Scientist: The target is a YhcH/YjgK/YiaL family protein from Vibrio: MIYGHIQHHNVNQYLPKPILRCLDYLQTVDLMELEVGQHIIDGDDIFANVMEFNTAPAESKQAEVHQDYLDIQCLIYGEERIQFCNESSKNLPATDYDAENDFFLVGNMTDASEVVLQPGMFAVFFPGEPHKPGCEIAQPEKLKKVVVKLHKRLLAN

The starting design is an 89-residue minibinder: GINRAKLAKVQRMAVRRLYRKYRTHEALAARLEDFAENLDALDLDEFEAALSPFGIGVHLQQDGDKLRLIVIDGSRDYYFDSDDPEDDQ

Backbone model:
Amino acid sequence: MIYGHIQHHNVNQYLPKPILRCLDYLQTVDLMELEVGQHIIDGDDIFANVMEFNTAPAESKQAEVHQDYLDIQCLIYGEERIQFCNESSKNLPATDYDAENDFFLVGNMTDASEVVLQPGMFAVFFPGEPHKPGCEIAQPEKLKKVVVKLHKRLLAN
Amino acid sequence: GINRAKLAKVQRMAVRRLYRKYRTHEALAARLEDFAENLDALDLDEFEAALSPFGIGVHLQQDGDKLRLIVIDGSRDYYFDSDDPEDDQ
Repeated sequence: MIYGHIQHHNVNQYLPKPILRCLDYLQTVDLMELEVGQHIIDGDDIFANVMEFNTAPAESKQAEVHQDYLDIQCLIYGEERIQFCNESSKNLPATDYDAENDFFLVGNMTDASEVVLQPGMFAVFFPGEPHKPGCEIAQPEKLKKVVVKLHKRLLAN
Repeated sequence: GINRAKLAKVQRMAVRRLYRKYRTHEALAARLEDFAENLDALDLDEFEAALSPFGIGVHLQQDGDKLRLIVIDGSRDYYFDSDDPEDDQ
């Protein structure tokens, strides 16, 4: 898990090149004007999902795990709480793996931590890391975010 | 206006897809089952308000006679088009 800001170049320079490529996309497009929906960046290797929705209580949401893609989640406007934990044998799958959509859900996360995203902040979740995005801070609020999906094969060589 | 039969169709498609994903989320699954029994009685605002407590957003787009329902669960955008076969969702 990585937590940062797209404008913090002095820290981001140490990140793997494929992640830096995704951050470069986020720095070059007009995020406020980016349309809701899917945007292709590099075939099946890199694409973005742009979303606008309201946050909800963390207990009303369910955590998920990916196997093939990293998430680079960047907040455009609003505030978002994301709960997450380390990969653990204690976090048993609640569903079978959906290979078409690259996810399975987990029941409860044990030893969960959280981050709060403000506009321009991002979080990276690697394959195997349970995460529960879309959680409210104090009350439901509208947000816009982009989730860049980065295939793990670009990091493994 | 919005064609109510087409709206009910895309809402049914959305409920089935959400149920397939969230069948182990007890509270949400129960709500989705209730929708499956009563969709023809709900307008779009009622549908959106019922999903909002779970952090699921709903948008409707109309292009001529075609309706697209966009459902957003905070992880993905899901599209349901009135022209698509209902059983493929």

How does it sit on the target?

Colleague: Every structure and outcome here comes from prediction, not measurement. On the binder's first helix, Lys21 forms a salt bridge with target Glu64 and lies against target Phe103 and Leu105, while Tyr22 also touches that leucine. Binder residues His25, Pro53, Phe54, Gly55 and Asp73 hydrogen-bond to target Ser60 or Lys61. From the binder's strands, Ile72 covers target Met51 and Phe53, and Asp77 bonds to the backbone of target Gly37.

Scientist: What do the binder mutations Phe54Val, in a loop, and Asp73Pro, in the second strand, do together?

Colleague: They are predicted to be highly deleterious. Both original residues make backbone hydrogen bonds to target Lys61, and the variant cannot be placed reliably. Proline lacks an amide hydrogen and may distort the strand, though this trial cannot separate the two mutations.

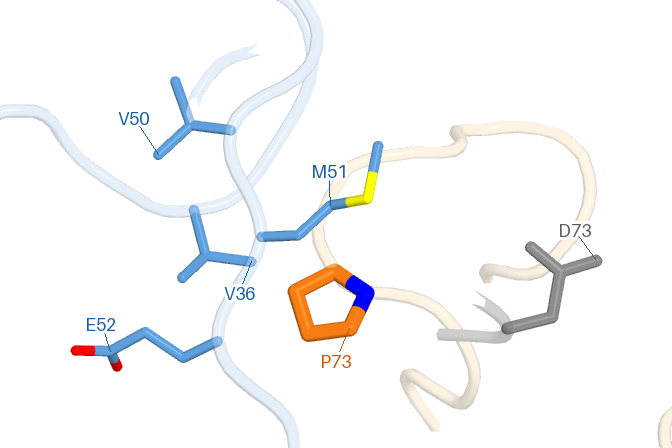
Asp73Pro is overlaid on the parent pose, with the old side chain gray, the new one orange, and target Val36, Val50, Met51 and Glu52 blue. These views use one predicted model apiece and draw its polar contacts as dashes; the text goes by what most predictions agree on, which may be fewer bonds.

Scientist: What about Tyr22Phe, in the first helix?

Colleague: It is predicted to bind worse. Either ring rests on target Leu105. Elsewhere, binder Arg76 loses its hydrogen bond to target Asn101, while binder Tyr79 meets target Gln38. The hydroxyl seems useful, but the contacts don't show why.

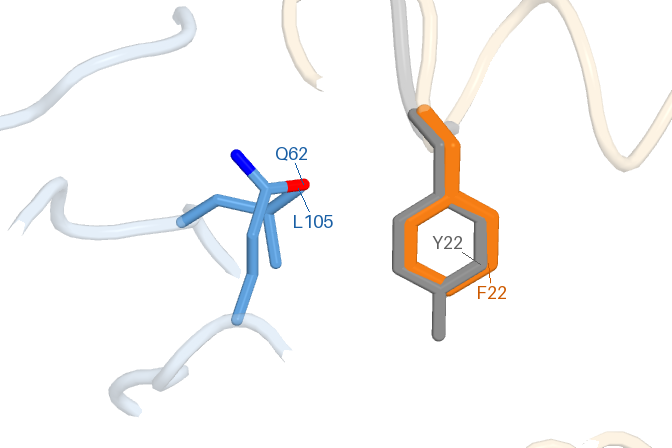
Tyr22Phe is shown with target Gln62 and Leu105.

Scientist: And Gly55Asp in the loop, with Asp77Glu in the third strand?

Colleague: Computed binding drops sharply. The original residues bond to target Lys61 and Gly37, respectively, but the variant has no dependable binding mode. The loop may need glycine's flexibility, or the longer acid may fit poorly.

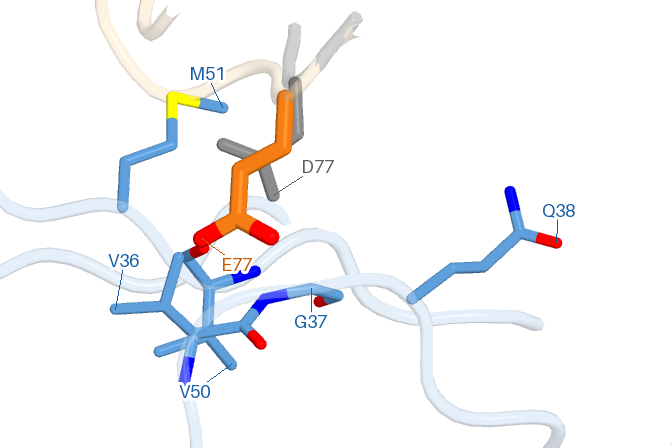
Asp77Glu is overlaid on the parent pose near target Gly37, Gln38 and Met51.

Scientist: How does His25Asn fare, in the loop after the first helix?

Colleague: It is predicted to be neutral, so the parent sequence stays. Asparagine keeps the hydrogen bond to the backbone of target Ser60 but gives up histidine's packing against target Ser60 and Gln62. A smaller hydrogen-bond donor apparently suffices.

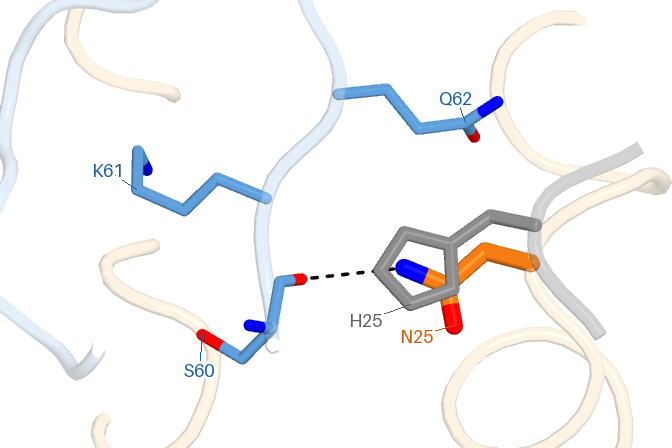
His25Asn appears beside target Ser60, Lys61 and Gln62.

Scientist: What happens with the neighboring loop mutations Phe54Lys and Gly55Ser?

Colleague: The predicted effect is negative. In place of the old backbone bonds to target Lys61, Lys54 pairs with target Glu64, while Ser55 bonds to target Lys61 and touches target Phe53. The binder shifts, its Lys21 loses the Glu64 salt bridge, and both Lys21 and Tyr22 leave target Leu105. The new contacts seem to come at the expense of the original seating.

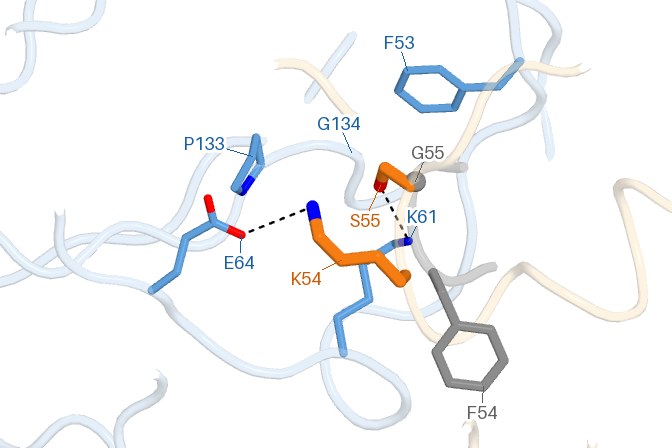
Gly55Ser and Phe54Lys are shown near target Phe53, Lys61 and Glu64, with the old binder overlaid on the new pose.

Scientist: What does Asp77Leu do in the third strand?

Colleague: It is predicted to be highly beneficial, and this variant becomes the parent sequence. Aspartate's bond to the target Gly37 backbone gives way to leucine packing against target Gly37, Asn49 and Met51. This patch probably suits a nonpolar side chain, which avoids the cost of stripping water from a charge. Binder Ser75 also gains backbone bonds to target Asn49 and Glu64, and binder His59 trades a bond to target Glu52 for contact with target Val36. The gain comes despite losing the binder's Lys21 salt bridge and Phe54 backbone bond.

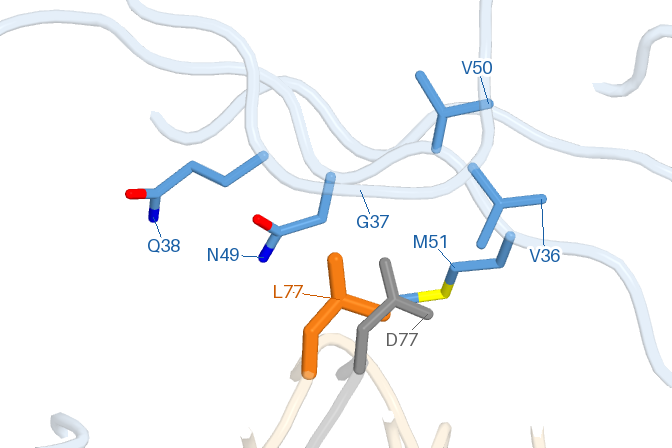
Asp77Leu is shown among target Gly37, Asn49 and Met51.

Scientist: On that parent, what about Phe54Asp with Gly55Gln?

Colleague: That variant is predicted to bind far worse. Both loop residues only graze the target in the parent. Gln55 now reaches target Ala56 and bonds to target Lys61, but Asp54 finds no lasting partner, and binder His25 loses its hold on target Ser60 and Gln62. Remodelling this loop may unsettle the neighboring contacts.

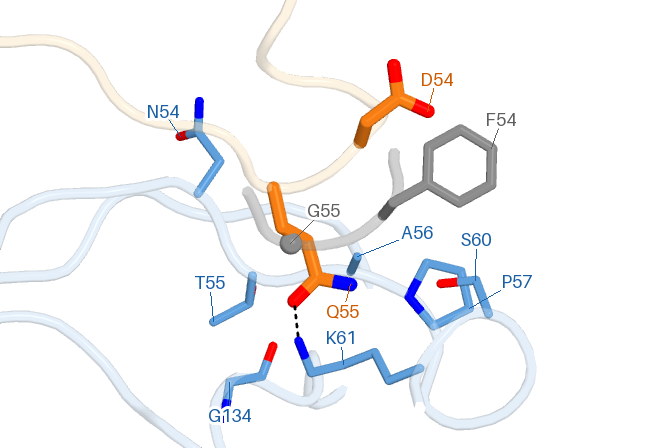
Gly55Gln and Phe54Asp appear with target Ala56, Ser60 and Lys61.

Scientist: And His25Thr together with Gly57Leu, in the first strand?

Colleague: The predicted effect is strongly negative. In the parent, His25 bonds to target Ser60 and Gly57 sits lightly against target Phe53; the variant has no trustworthy placement. Threonine may be too short to make the bond, or leucine too bulky for the space.

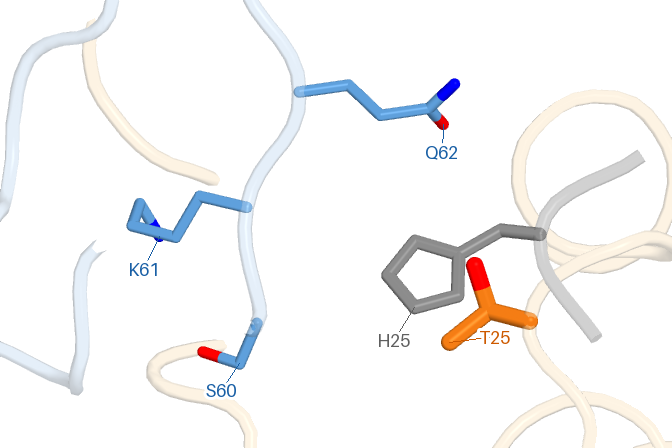
His25Thr is shown beside target Ser60, Lys61 and Gln62.

Scientist: What comes of His59Phe in the first strand and Arg76Pro in the third?

Colleague: Computed binding goes down. Phe59 touches target Val36 as histidine does. Pro76 keeps contact with target Asn101 and Phe103 but cannot make the salt bridge that Arg76 forms with target Glu64 in this parent. Binder His25 also loses its bond to target Ser60. Proline may strain the strand, though its share is uncertain.

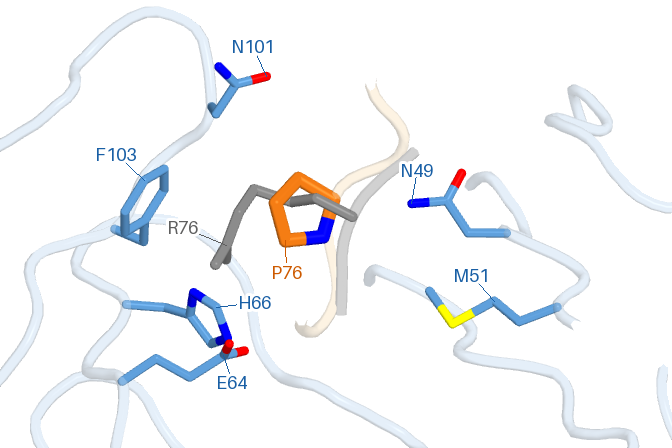
Arg76Pro appears near target Glu64, Asn101 and Phe103.

Scientist: How about Gln61Val, in the first strand, with Arg76Ala?

Colleague: The pair is predicted to be helpful, and both enter the parent sequence. Gln61 only brushes target Val36, and valine makes no consistent contact. Ala76 gives up the bridge to target Glu64 and the packing on target Asn101 and Phe103, while binder Leu77 gains target Gln38. The contacts hardly explain the gain; valine's preference for strands might contribute.

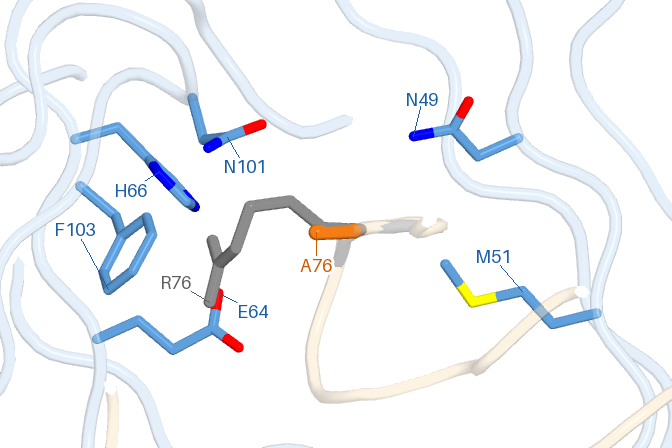
Arg76Ala is shown with target Asn49, Met51, Glu64 and Phe103.

Scientist: What if Lys21Ile, in the first helix, accompanies the reversal Ala76Arg?

Colleague: Computed binding goes up, and both are carried forward. Ile21 only skims target Phe103 and Leu105, where lysine packs. Arg76 regains target Glu64 and Phe103, while binder Ser75 and Tyr78 pick up target Val147 and Asn101, respectively. Arginine plausibly suits an acid beside an aromatic ring, but neither mutation is tested alone.

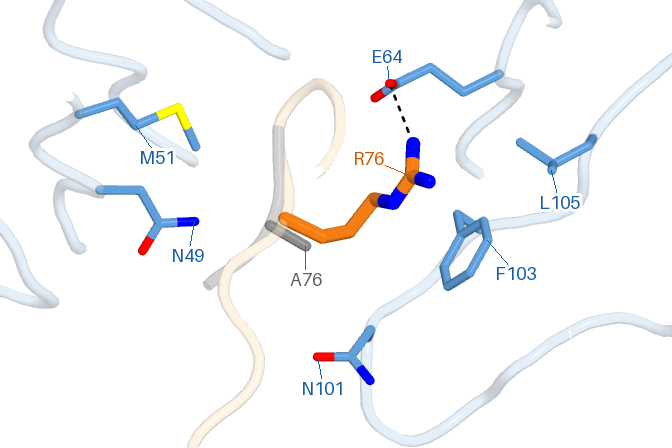
Ala76Arg appears beside target Glu64, Asn101 and Phe103.

Scientist: What do Phe54Asn and Arg76Tyr do?

Colleague: They are predicted to be deleterious. Asn54 bonds to target Ser60 and Lys61, which phenylalanine hardly reaches. Tyr76 lies against target Glu64, His66 and Phe103, replacing the salt bridge with a hydrogen bond. Binder His25 loses its bond to target Ser60, and binder Tyr78 leaves target Asn101. Those losses may outweigh the additions.

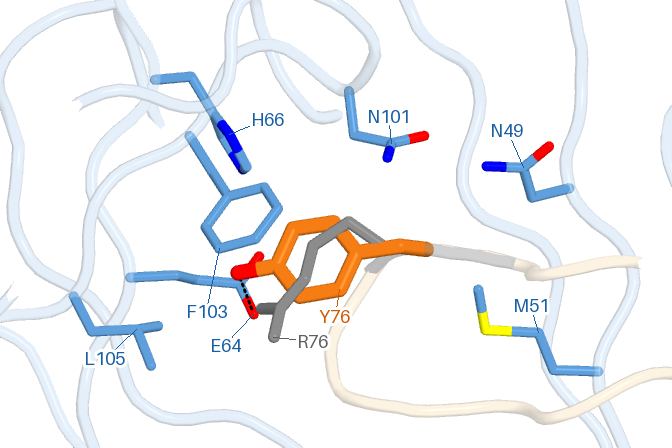
Arg76Tyr is shown with target Glu64, His66 and Phe103.

Scientist: And Ile70Ala in the second strand, with Gly74Lys in the following loop?

Colleague: This variant is predicted to bind worse. Ala70 loses isoleucine's faint contact with target Val36 and Gly37. Where glycine makes little contact, Lys74 bonds to the target Gln62 backbone and lies along target Glu64 and Pro133. The contacts don't account for the decline; the binder's own fold may depend on isoleucine's bulk or glycine's flexibility.

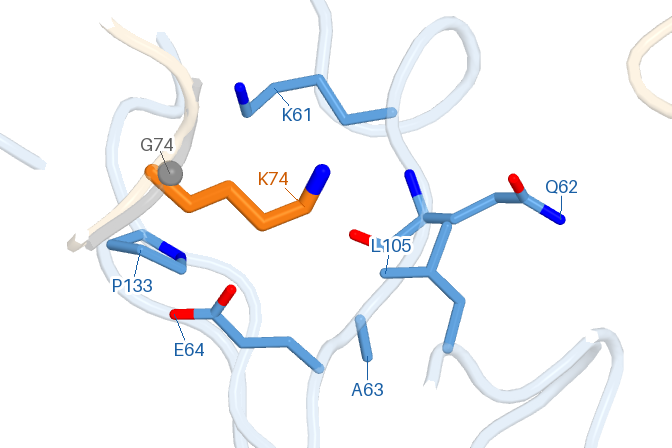
Gly74Lys appears among target Gln62, Glu64 and Pro133.

Scientist: What about Ile21Leu in the helix and Ile72Arg in the second strand?

Colleague: Together they are predicted to be harmful. Leu21 sits more fully against target Thr95, Phe103 and Leu105. Arg72 still covers target Met51 and Phe53, but brings a positive charge close to target Lys61, and binder His25 loses target Gln62. Repulsion beside a nonpolar patch is a plausible cause.

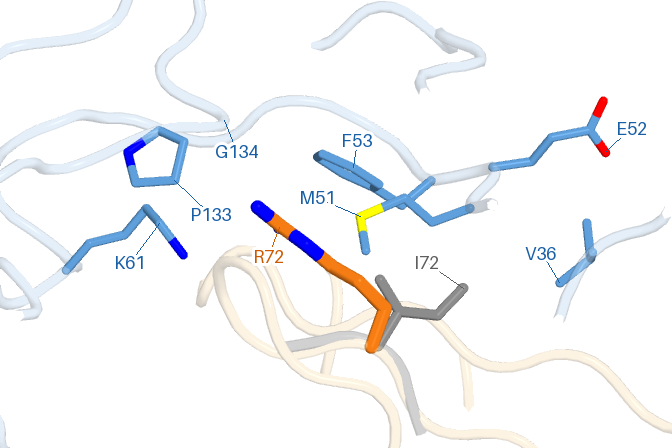
Ile72Arg is shown near target Met51, Phe53 and Lys61.

Scientist: How do the strand mutations Gly57Leu and Leu77Phe fare?

Colleague: Computed binding falls steeply. Leu57 presses on target Phe53, which glycine only grazes, and Phe77 covers the same patch as leucine. Although polar contacts appear elsewhere, binder Pro53 and Ser75 lose backbone bonds to target Ser60 and Asn49, and binder His59 leaves target Val36. Extra bulk at either position may push the surfaces out of alignment.

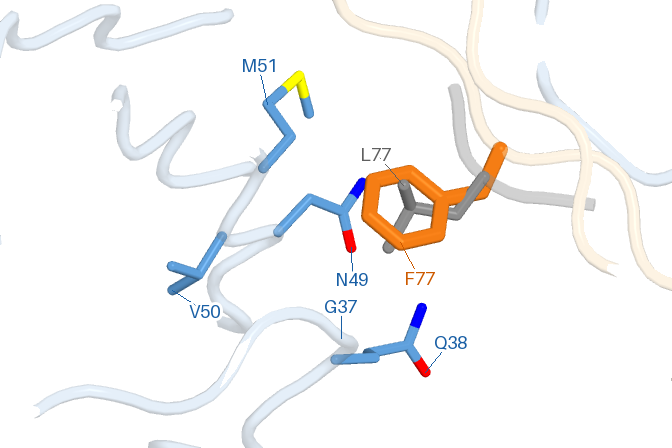
Leu77Phe appears with target Gly37, Asn49 and Met51.

Scientist: What does Arg17His do in the first helix?

Colleague: It is predicted to be harmless but brings no gain, so the parent sequence is unchanged. Arginine only just reaches target Asp98, Glu100 and Asn101, and histidine makes no persistent contact. The position appears peripheral despite the nearby acids.

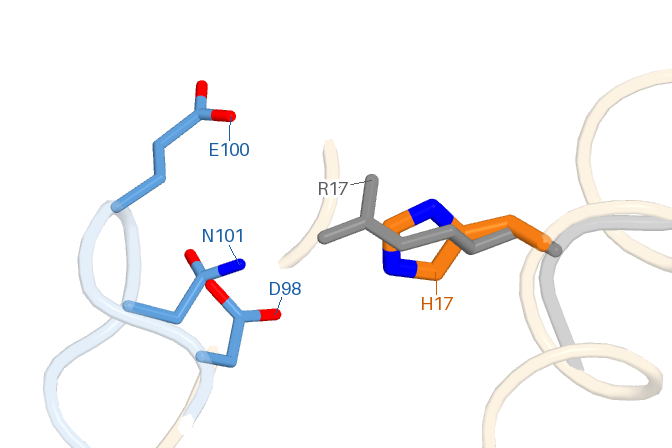
Arg17His is shown near target Asp98, Glu100 and Asn101.

Scientist: Which design comes out best overall?

Colleague: The one carrying Lys21Ile, Gln61Val and Asp77Leu: GINRAKLAKVQRMAVRRLYRIYRTHEALAARLEDFAENLDALDLDEFEAALSPFGIGVHLVQDGDKLRLIVIDGSRLYYFDSDDPEDDQ

Its interface is modelled with confidence, and it is predicted to bind far better than the starting design.

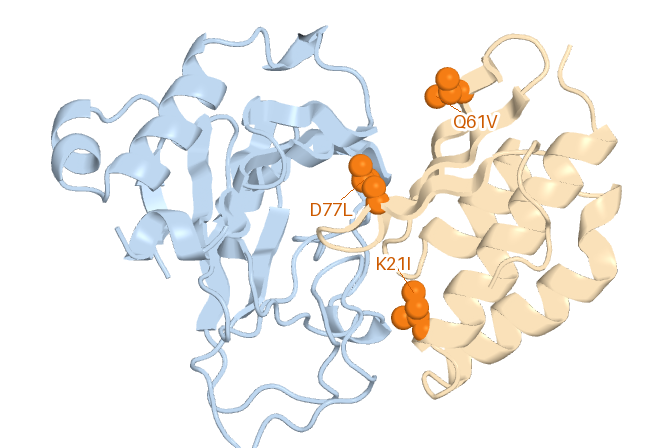
The whole complex shows the target in pale blue and the binder in pale orange, with the Lys21Ile, Gln61Val and Asp77Leu side chains as orange spheres.

Scientist: So what does this target want from a binder?

Colleague: The predictions favor medium-sized aliphatic side chains around target Met51, supplied by binder Ile72 and Leu77, with the clearest evidence for Leu77. Beside them they favor a polar network: binder Ser75 bonds to target Asn49, Glu64, His66 and Lys149, and binder Arg76 pairs with that glutamate, although one improved variant does without the arginine.

Around this center, they favor tyrosine at binder position 22 against target Leu105, and a donor such as histidine or asparagine at position 25 for the target Ser60 backbone. Binder Pro53, His59, Tyr78 and Tyr79 add contacts with target Ser60, Val36, Asn101 and Gln38, respectively.

They disfavor an acid at binder position 77. The other cautions rest on paired mutations and are less certain: proline in the strands, positive charge at 72, an aromatic ring at 77, and replacing binder Phe54 or the glycines at 55, 57 and 74. Several such variants add contacts yet are predicted to bind worse, so each new contact needs weighing against what it displaces.